A lysine juts from a strand of the target, a small nuclear ribonucleoprotein from Nitrososphaeria, and meets an aspartate on the nanobody designed to bind it. The same site offers another lysine and a stretch of hydrophobic side chains.

The target sequence: MSSPNNQSTNILHGSLNKDILLKLKGKRTIKGKLKSFDQYMNLTLENATEIFEGDKTQEMGEIFIKGENIVIIATD

The starting nanobody: DVQLVESGGGLVQPGGSLRLSCAYSGSISGIVSMDWYRQAPGKERELVAGIDIGSSDYADSTNYADSVKGRFTISRDSAKNTVYLQMNSLKPEDTAVYYCNALLYLRGRVYNYWGQGTQVTVSS

Backbone model:
């Protein structure tokens, strides 16, 4: 399990209540509005949507993501 | 737009090696990952190897399909805007068209770009 550095936490502060993109283990891609996070990069997303090949999507609502499963956090 | 150009494919004997290159150019801001996929005749496209570039993490991370672990190595030269796939110990089962893919996140939107592919044939 990898832990994020302090720069990752600073970027997340700037992204609260904004859409972010996550790539998770298993090549999963999720976009959602960042509601909260902790020092271990566990995240809560609102209005989360999983994105599949062919532009197919699945609405997931509010979800909790354990930091250990996150490979990429992309922000604006 | 992002443009991806694959090269390095060819015909090789079983046990041989090839190195594929994917040169990427254009509006490359926002690339979050670069992946190699392959598609054999009559089969679905499958992930082979990937590099995740991550905006909040300085180190690239790599991943591989189980069928290629230990034989293939993905790498990136950011100065040349090129991703490589070093393919060793090639088997007839590796015969496929190999495609480069870039995943971008920009202005709240997700984009996927694909190259035209390069043929790899491992003769039996």
């Amino acid at each position: 399990m990898s832990s994020p550095n302090n720069q990752s936490t600073n970027i997340l502060h700037g992204s609260l209540n904004k859409d972010i993109l996550l790539k998770l283990k298993g090549k999963r891609t999720i976009k959602g509005k960042l509601k909260s996070f902790d020092q271990y990069m566990n995240l809560t997303l609102e209005n989360a949507t999983e994105i599949f090949e062919g532009d197919k999507t699945q609405e997931m609502g509010e979800i909790f993501i354990k930091g250990e499963n996150i490979v990429i956090i992309a922000t604006d | 737009d992002v443009q991806l150009v694959e090269s390095g494919g060819g015909l090789v004997q079983p046990g041989g090696s090839l190195r594929l290159s994917c040169a990427y150019s254009g509006s490359i801001s926002g690339i979050v990952s670069m992946d190699w996929y392959r598609q054999a005749p009559g089969k679905e496209r499958e992930l082979v190897a990937g590099i995740d570039i991550g905006s909040s993490d300085y180190a690239d991370s790599t991943n591989y399909a189980d069928s290629v672990k230990g034989r293939f190595t993905i790498s990136r030269d950011s100065a040349k805007n090129t991703v490589y796939l070093q393919m060793n110990s090639l088997k007839p089962e590796d015969t496929a068209v190999y495609y480069c893919n870039a995943l971008l996140y920009l202005r709240g939107r997700v984009y996927n770009y694909w190259g035209q592919g390069t043929q790899v044939t491992v003769s039996s």

Every structure and effect on binding here is a computer model's educated guess, and nothing has been measured. Numbering runs sequentially along each chain, without an antibody scheme. Mutations are always in the nanobody, and each variant is built on the best design so far, the parent.

The first variant combines Asp52Glu and Asp57Val in CDR2. Asp52 forms a salt bridge with the target's Lys23 and rests against its Ile72, while Asp57 has no steady partner. The prediction is that this is probably a better binder, and both mutations carry forward. Glu52 bridges to the target's Lys23 and Lys27 and touches Val71 and Ile72. Val57 meets target Ser8, though the nanobody's Val32 leaves Ile72. Glutamate's longer reach may help, but the credit cannot be divided between the mutations.

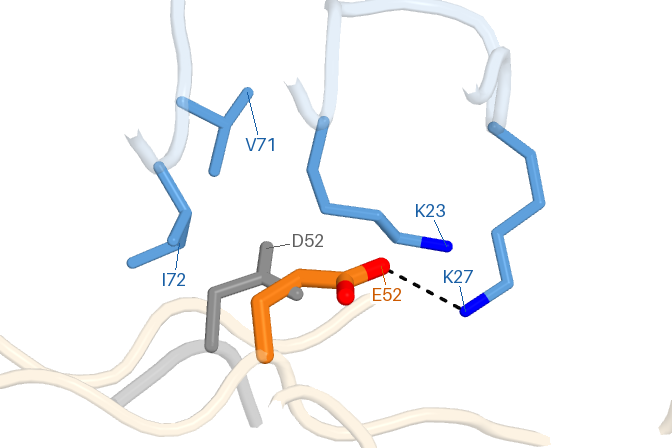
Asp52Glu, with the old side chain in gray, the new one in orange, and target Lys23, Lys27, Val71 and Ile72 in blue. Here and below, any dashes link polar atoms that lie close in one sampled model; the discussion ignores those that don't recur across predictions.

Ser33Asn changes a CDR1 serine that, in this parent, only grazes the target's Lys23. Computed against the parent, it is negative for binding. Asn33 hydrogen-bonds to Lys23, but the nanobody's Glu52 loses its salt bridge to that lysine, which looks like a poor trade.

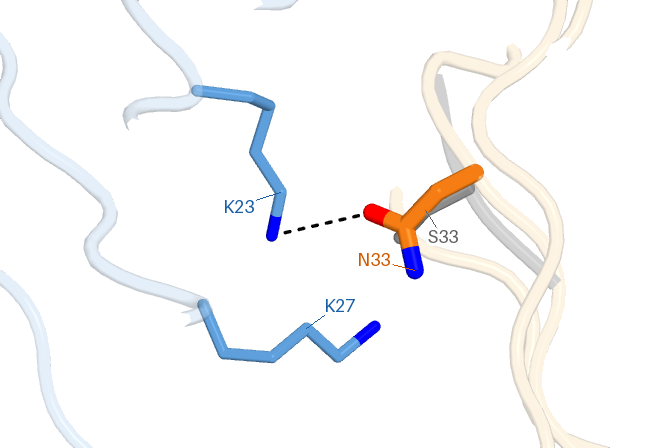
Ser33Asn beside target Lys23 and Lys27.

Asp35Tyr and Tyr58Ile come together. Asp35, in CDR1, pairs with the target's Lys27, and Tyr58, in CDR2, lies across its Val71, Ile72 and Ile73. The pair is predicted to be strongly affinity-reducing. No reliable pose emerges, so the lost charge, the lost ring or both could be responsible.

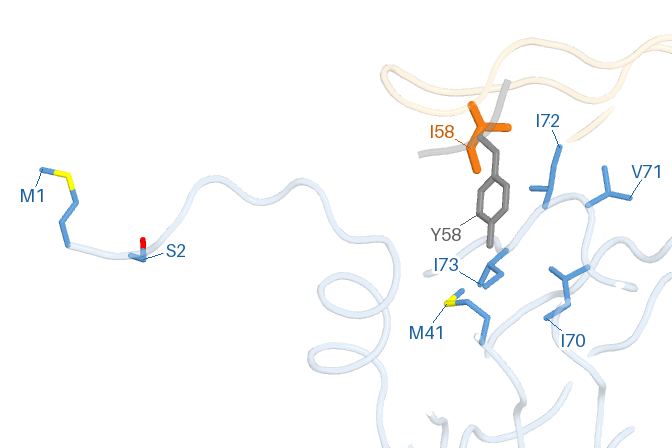
Tyr58Ile with target Met41 and Ile70 through Ile73.

Tyr105Arg alters CDR3, where the tyrosine hydrogen-bonds to the backbone of target Asp19 and nestles among Ile20, Leu21, Lys31, Ala74 and Thr75. As modelled, this is probably a far worse binder. The complex cannot be placed with confidence, perhaps because a charged side chain suits this largely nonpolar patch poorly.

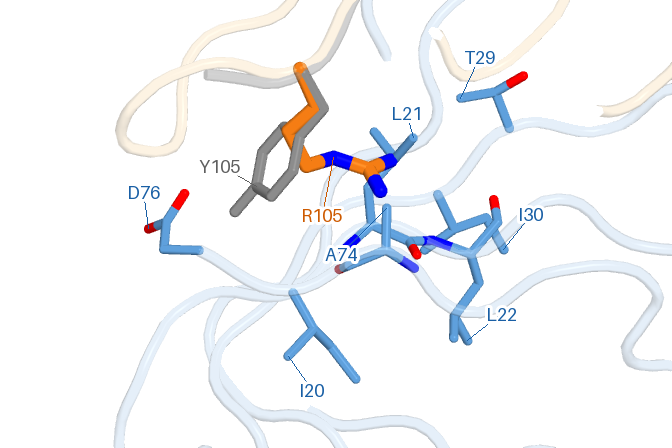
Tyr105Arg laid onto the parent's pose, with target Ile20, Leu21 and Ala74.

Val32Trp enlarges a CDR1 residue that leans on the target's Leu21. Against the parent, the computed result is strongly negative for binding. There is no trustworthy pose to inspect, but tryptophan may be too bulky for the space.

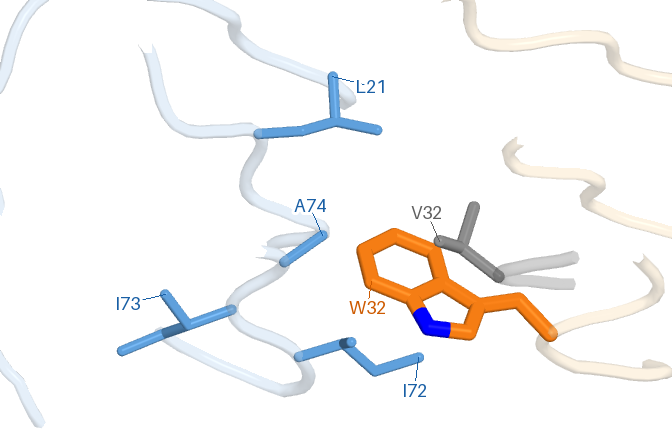
Val32Trp near target Leu21, Ile72 and Ala74.

Val32Glu puts a charge at that same contact with target Leu21, alongside Ala59Met at a CDR2 position with no steady partner. The forecast is sharply affinity-reducing, and the binding geometry is uncertain. Burying a carboxylate against leucine would plausibly be costly, although the methionine may share the blame.

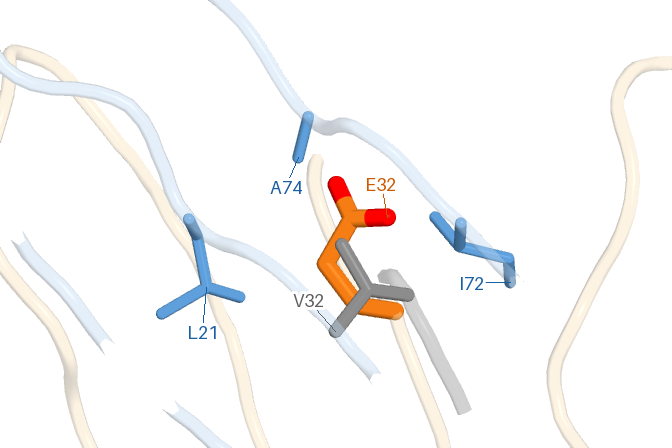
Val32Glu with target Leu21, Ile72 and Ala74.

Tyr105Met swaps the ring lying against the target's Ile20, Leu21, Lys31, Ala74 and Thr75 for a flexible, uncharged chain. The modelled variant is probably a worse binder. Met105 touches target Asp19, Ile20 and Leu21 but gives up the rest, suggesting that it covers too little of the patch. Elsewhere, Val32 gains target Ala74 and Glu52 loses target Val71.

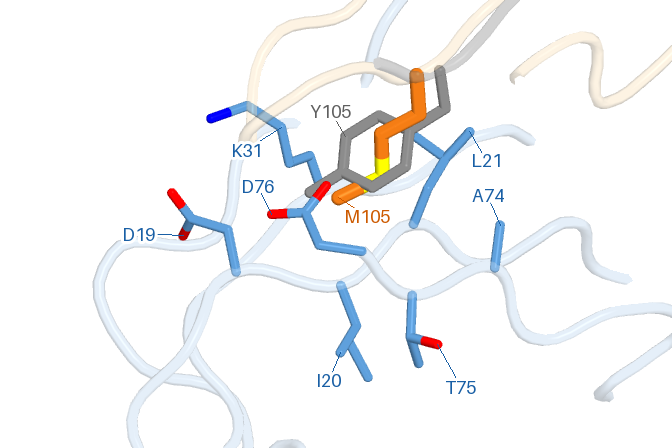
Tyr105Met among target Asp19, Ile20, Leu21, Lys31 and Ala74.

Tyr105Lys replaces the same tyrosine, and its bond to the target's Asp19 backbone, with a chain ending in an amine. Computed against the parent, it is heavily negative for binding. As with arginine, no convincing pose appears, and a positive charge near the target's Lys31 may compound the loss of the ring.

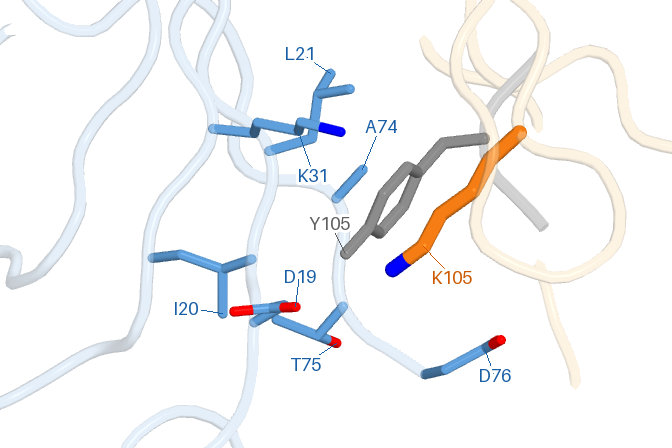
Tyr105Lys among target Asp19, Leu21, Lys31 and Thr75.

Arg107Gly removes the side chain of a CDR3 residue whose backbone hydrogen-bonds to the target's Asp76. The prediction is roughly affinity-neutral, and the parent stays. Glycine keeps the bond, which likely explains the tolerance, although Glu52 slips off target Ile72.

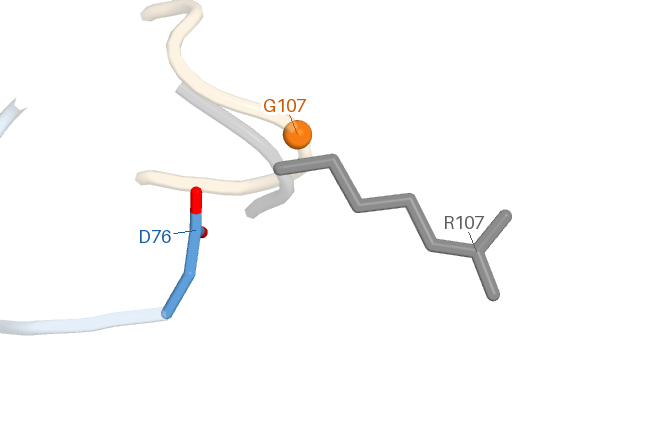
Arg107Gly next to target Asp76.

Tyr58Leu is paired with Leu106Tyr. Tyr58 covers the target's Val71 through Ile73, while Leu106, in CDR3, just brushes its Asp76. The expected result is a worse binder. Leu58 only skims Val71 and Ile72, and Tyr106 still hardly reaches Asp76. Thinner packing at position 58 is a plausible cause, though this variant does not isolate it.

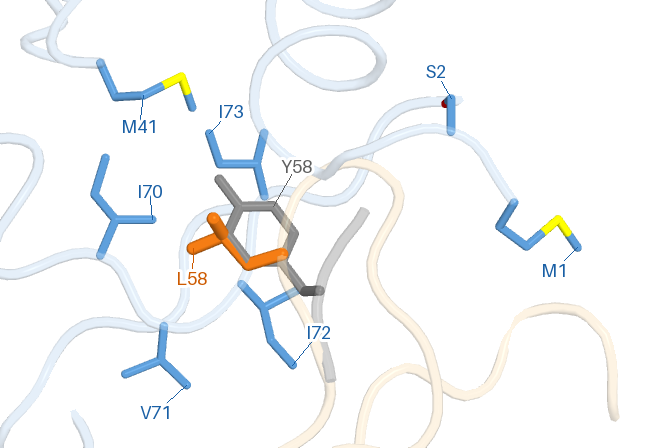
Tyr58Leu with target Ile70, Val71, Ile72 and Ile73.

Tyr58Arg changes only the tyrosine over the target's Val71 through Ile73. Relative to the parent, it computes as negative for binding. Arginine retains just a glancing contact with Val71, suggesting that this hydrophobic strand is better served by a broad ring.

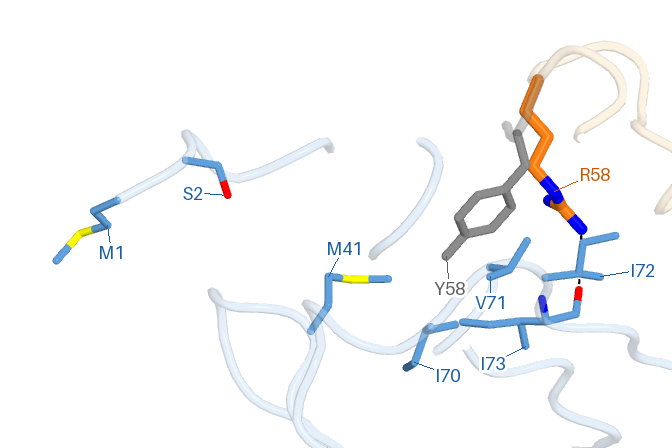
Tyr58Arg with target Met41, Val71, Ile72 and Ile73.

Asp35Thr and Leu106Phe replace the salt-bridge partner of target Lys27 and the leucine at the fringe of target Asp76. Together they are predicted to be severely affinity-reducing. Thr35 finds no lasting contact, Phe106 remains peripheral, and Glu52 also loses its bridge to Lys27. Stripping that lysine of its acidic partners is the likeliest explanation, though a cost from Phe106 cannot be excluded.

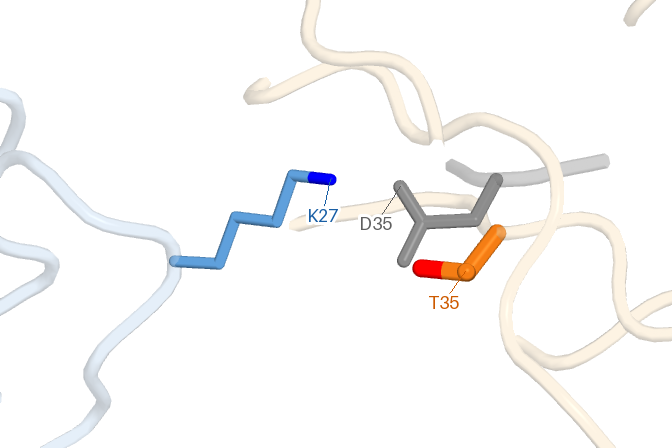
Asp35Thr beside target Lys27.

Ser55Asn changes a CDR2 serine that bonds to the target's Ile73 backbone in the starting design but has no steady contact in the parent. By prediction this is probably a better binder, and it becomes the parent. Asn55 restores the hydrogen bond, and Tyr58 extends its packing to target Ile70. The longer amide presumably reaches the backbone more easily.

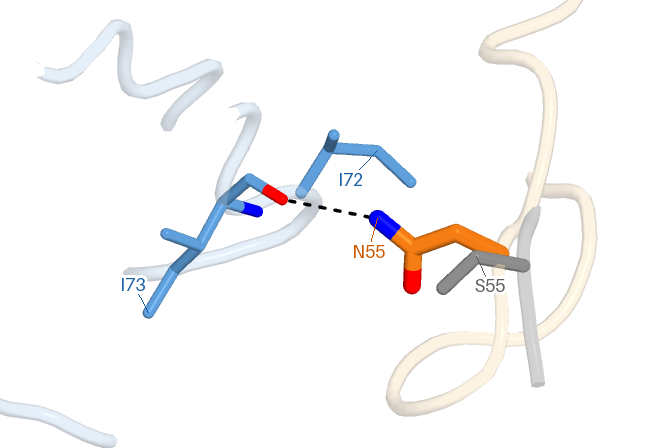
Ser55Asn alongside target Ile72 and Ile73.

Tyr105Leu puts a branched hydrophobe in place of the tyrosine, which now bonds to the backbones of target Asp19 and Ile20 while covering its usual patch. The computed comparison is strongly negative for binding. Leu105 touches the target's Ala74, Thr75 and Asp76, abandoning Ile20, Leu21 and Lys31, and Glu52 loses target Val71. New contacts from the nanobody's Val32, Ser33 and Val110 apparently cannot compensate. Like methionine, leucine seems unable to span the patch.

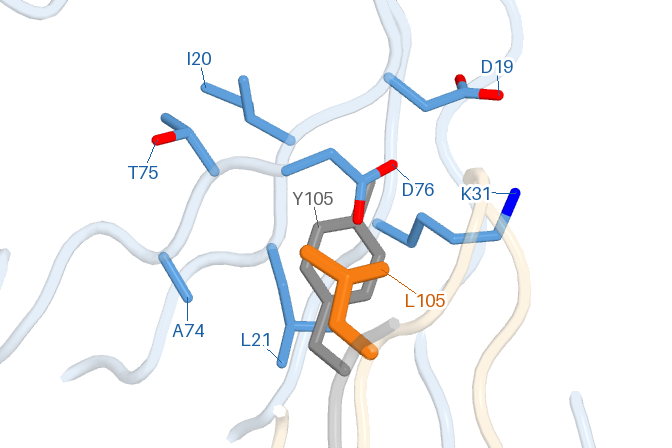
Tyr105Leu among target Ile20, Leu21, Ala74, Thr75 and Asp76.

Ser33Pro and Ala59Leu replace residues that lightly touch the target's Lys23 and Ile72, respectively. The modelled effect is greatly affinity-reducing. The nanobody shifts: Pro33 meets Ile72, while Leu59 presses on target Met41, Ile70 and Ile73 and makes a backbone hydrogen bond with Val71. Further contacts form at target Ala74 and Thr75. However, Asp35 loses its bridge to target Lys27, Val32 leaves target Lys23, and framework Tyr37 leaves target Glu53. The new contacts appear to be worth less than those they displace.

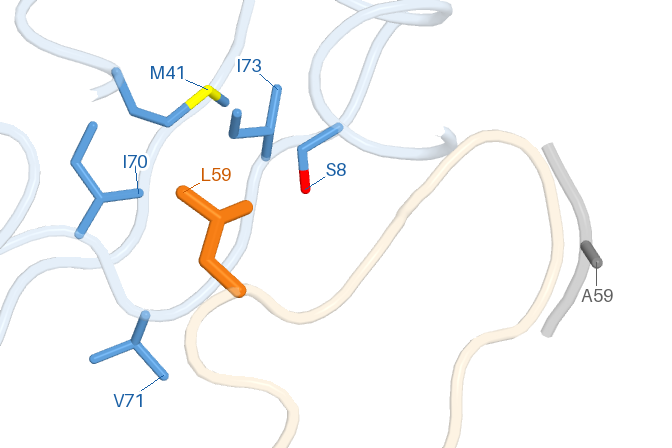
Ala59Leu, with the parent laid onto the variant's pose, near target Met41, Ile70, Val71 and Ile73.

Tyr105Phe removes just the hydroxyl from the tyrosine that bonds to the target's Asp19 and Ile20 backbones. It is predicted to be a better binder, and the mutation is kept. Phe105 loses the hydrogen bonds but lies against target Asp19, Ile20, Leu21, Lys31, Ala74 and Thr75, and the nanobody's Val110 also gains Lys31. With the other substitutions here, this points to the aromatic ring as what matters. The hydroxyl may not repay the cost of taking it out of water.

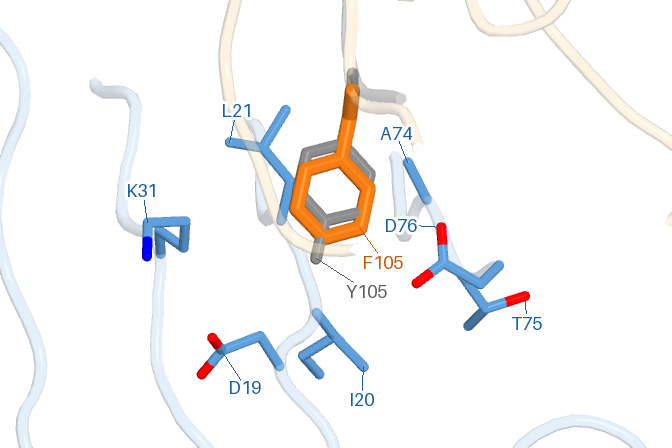
Tyr105Phe among target Asp19, Ile20, Leu21, Lys31, Ala74 and Thr75.

That variant is the best overall. It carries Asp52Glu, Ser55Asn, Asp57Val and Tyr105Phe, has a confidently modelled interface, and is predicted to bind far better than the start.

Its sequence: DVQLVESGGGLVQPGGSLRLSCAYSGSISGIVSMDWYRQAPGKERELVAGIEIGNSVYADSTNYADSVKGRFTISRDSAKNTVYLQMNSLKPEDTAVYYCNALLFLRGRVYNYWGQGTQVTVSS

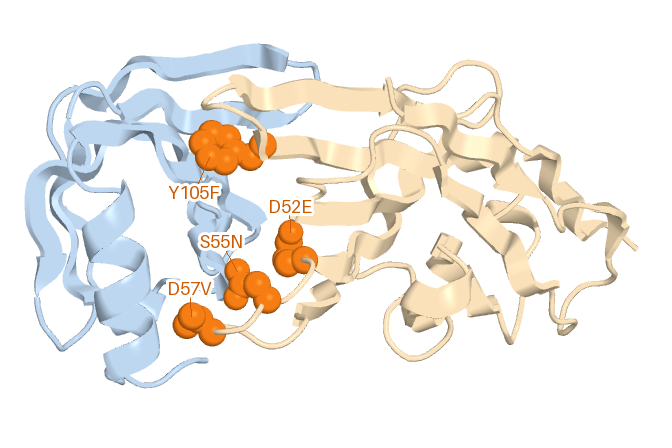
The final complex, with the target in pale blue, the nanobody in pale orange, and side chains that differ from the start as orange spheres.

For this target, the predictions favor acidic side chains facing its lysines: Asp35 for Lys27, and Glu52 for both Lys23 and Lys27. They also favor aromatic rings on its hydrophobic strands, with Phe105 spanning the patch around Leu21 and Ala74, and Tyr58 covering Ile70 through Ile73. In support, the best design has Asn55 bonding to the target's Ile73 backbone, Val57 against its helix at Ser8 and Ile11, and a compact Val32 on its Leu21. The nanobody's position 107 seems to contribute mainly its backbone.

The same predictions argue against charged or aliphatic replacements for the binder's rings, bulk or probably charge at position 32, and replacing the small Ser33 with asparagine. They also disfavor changes that break the salt bridges to the target's lysines, even when new contacts come in exchange.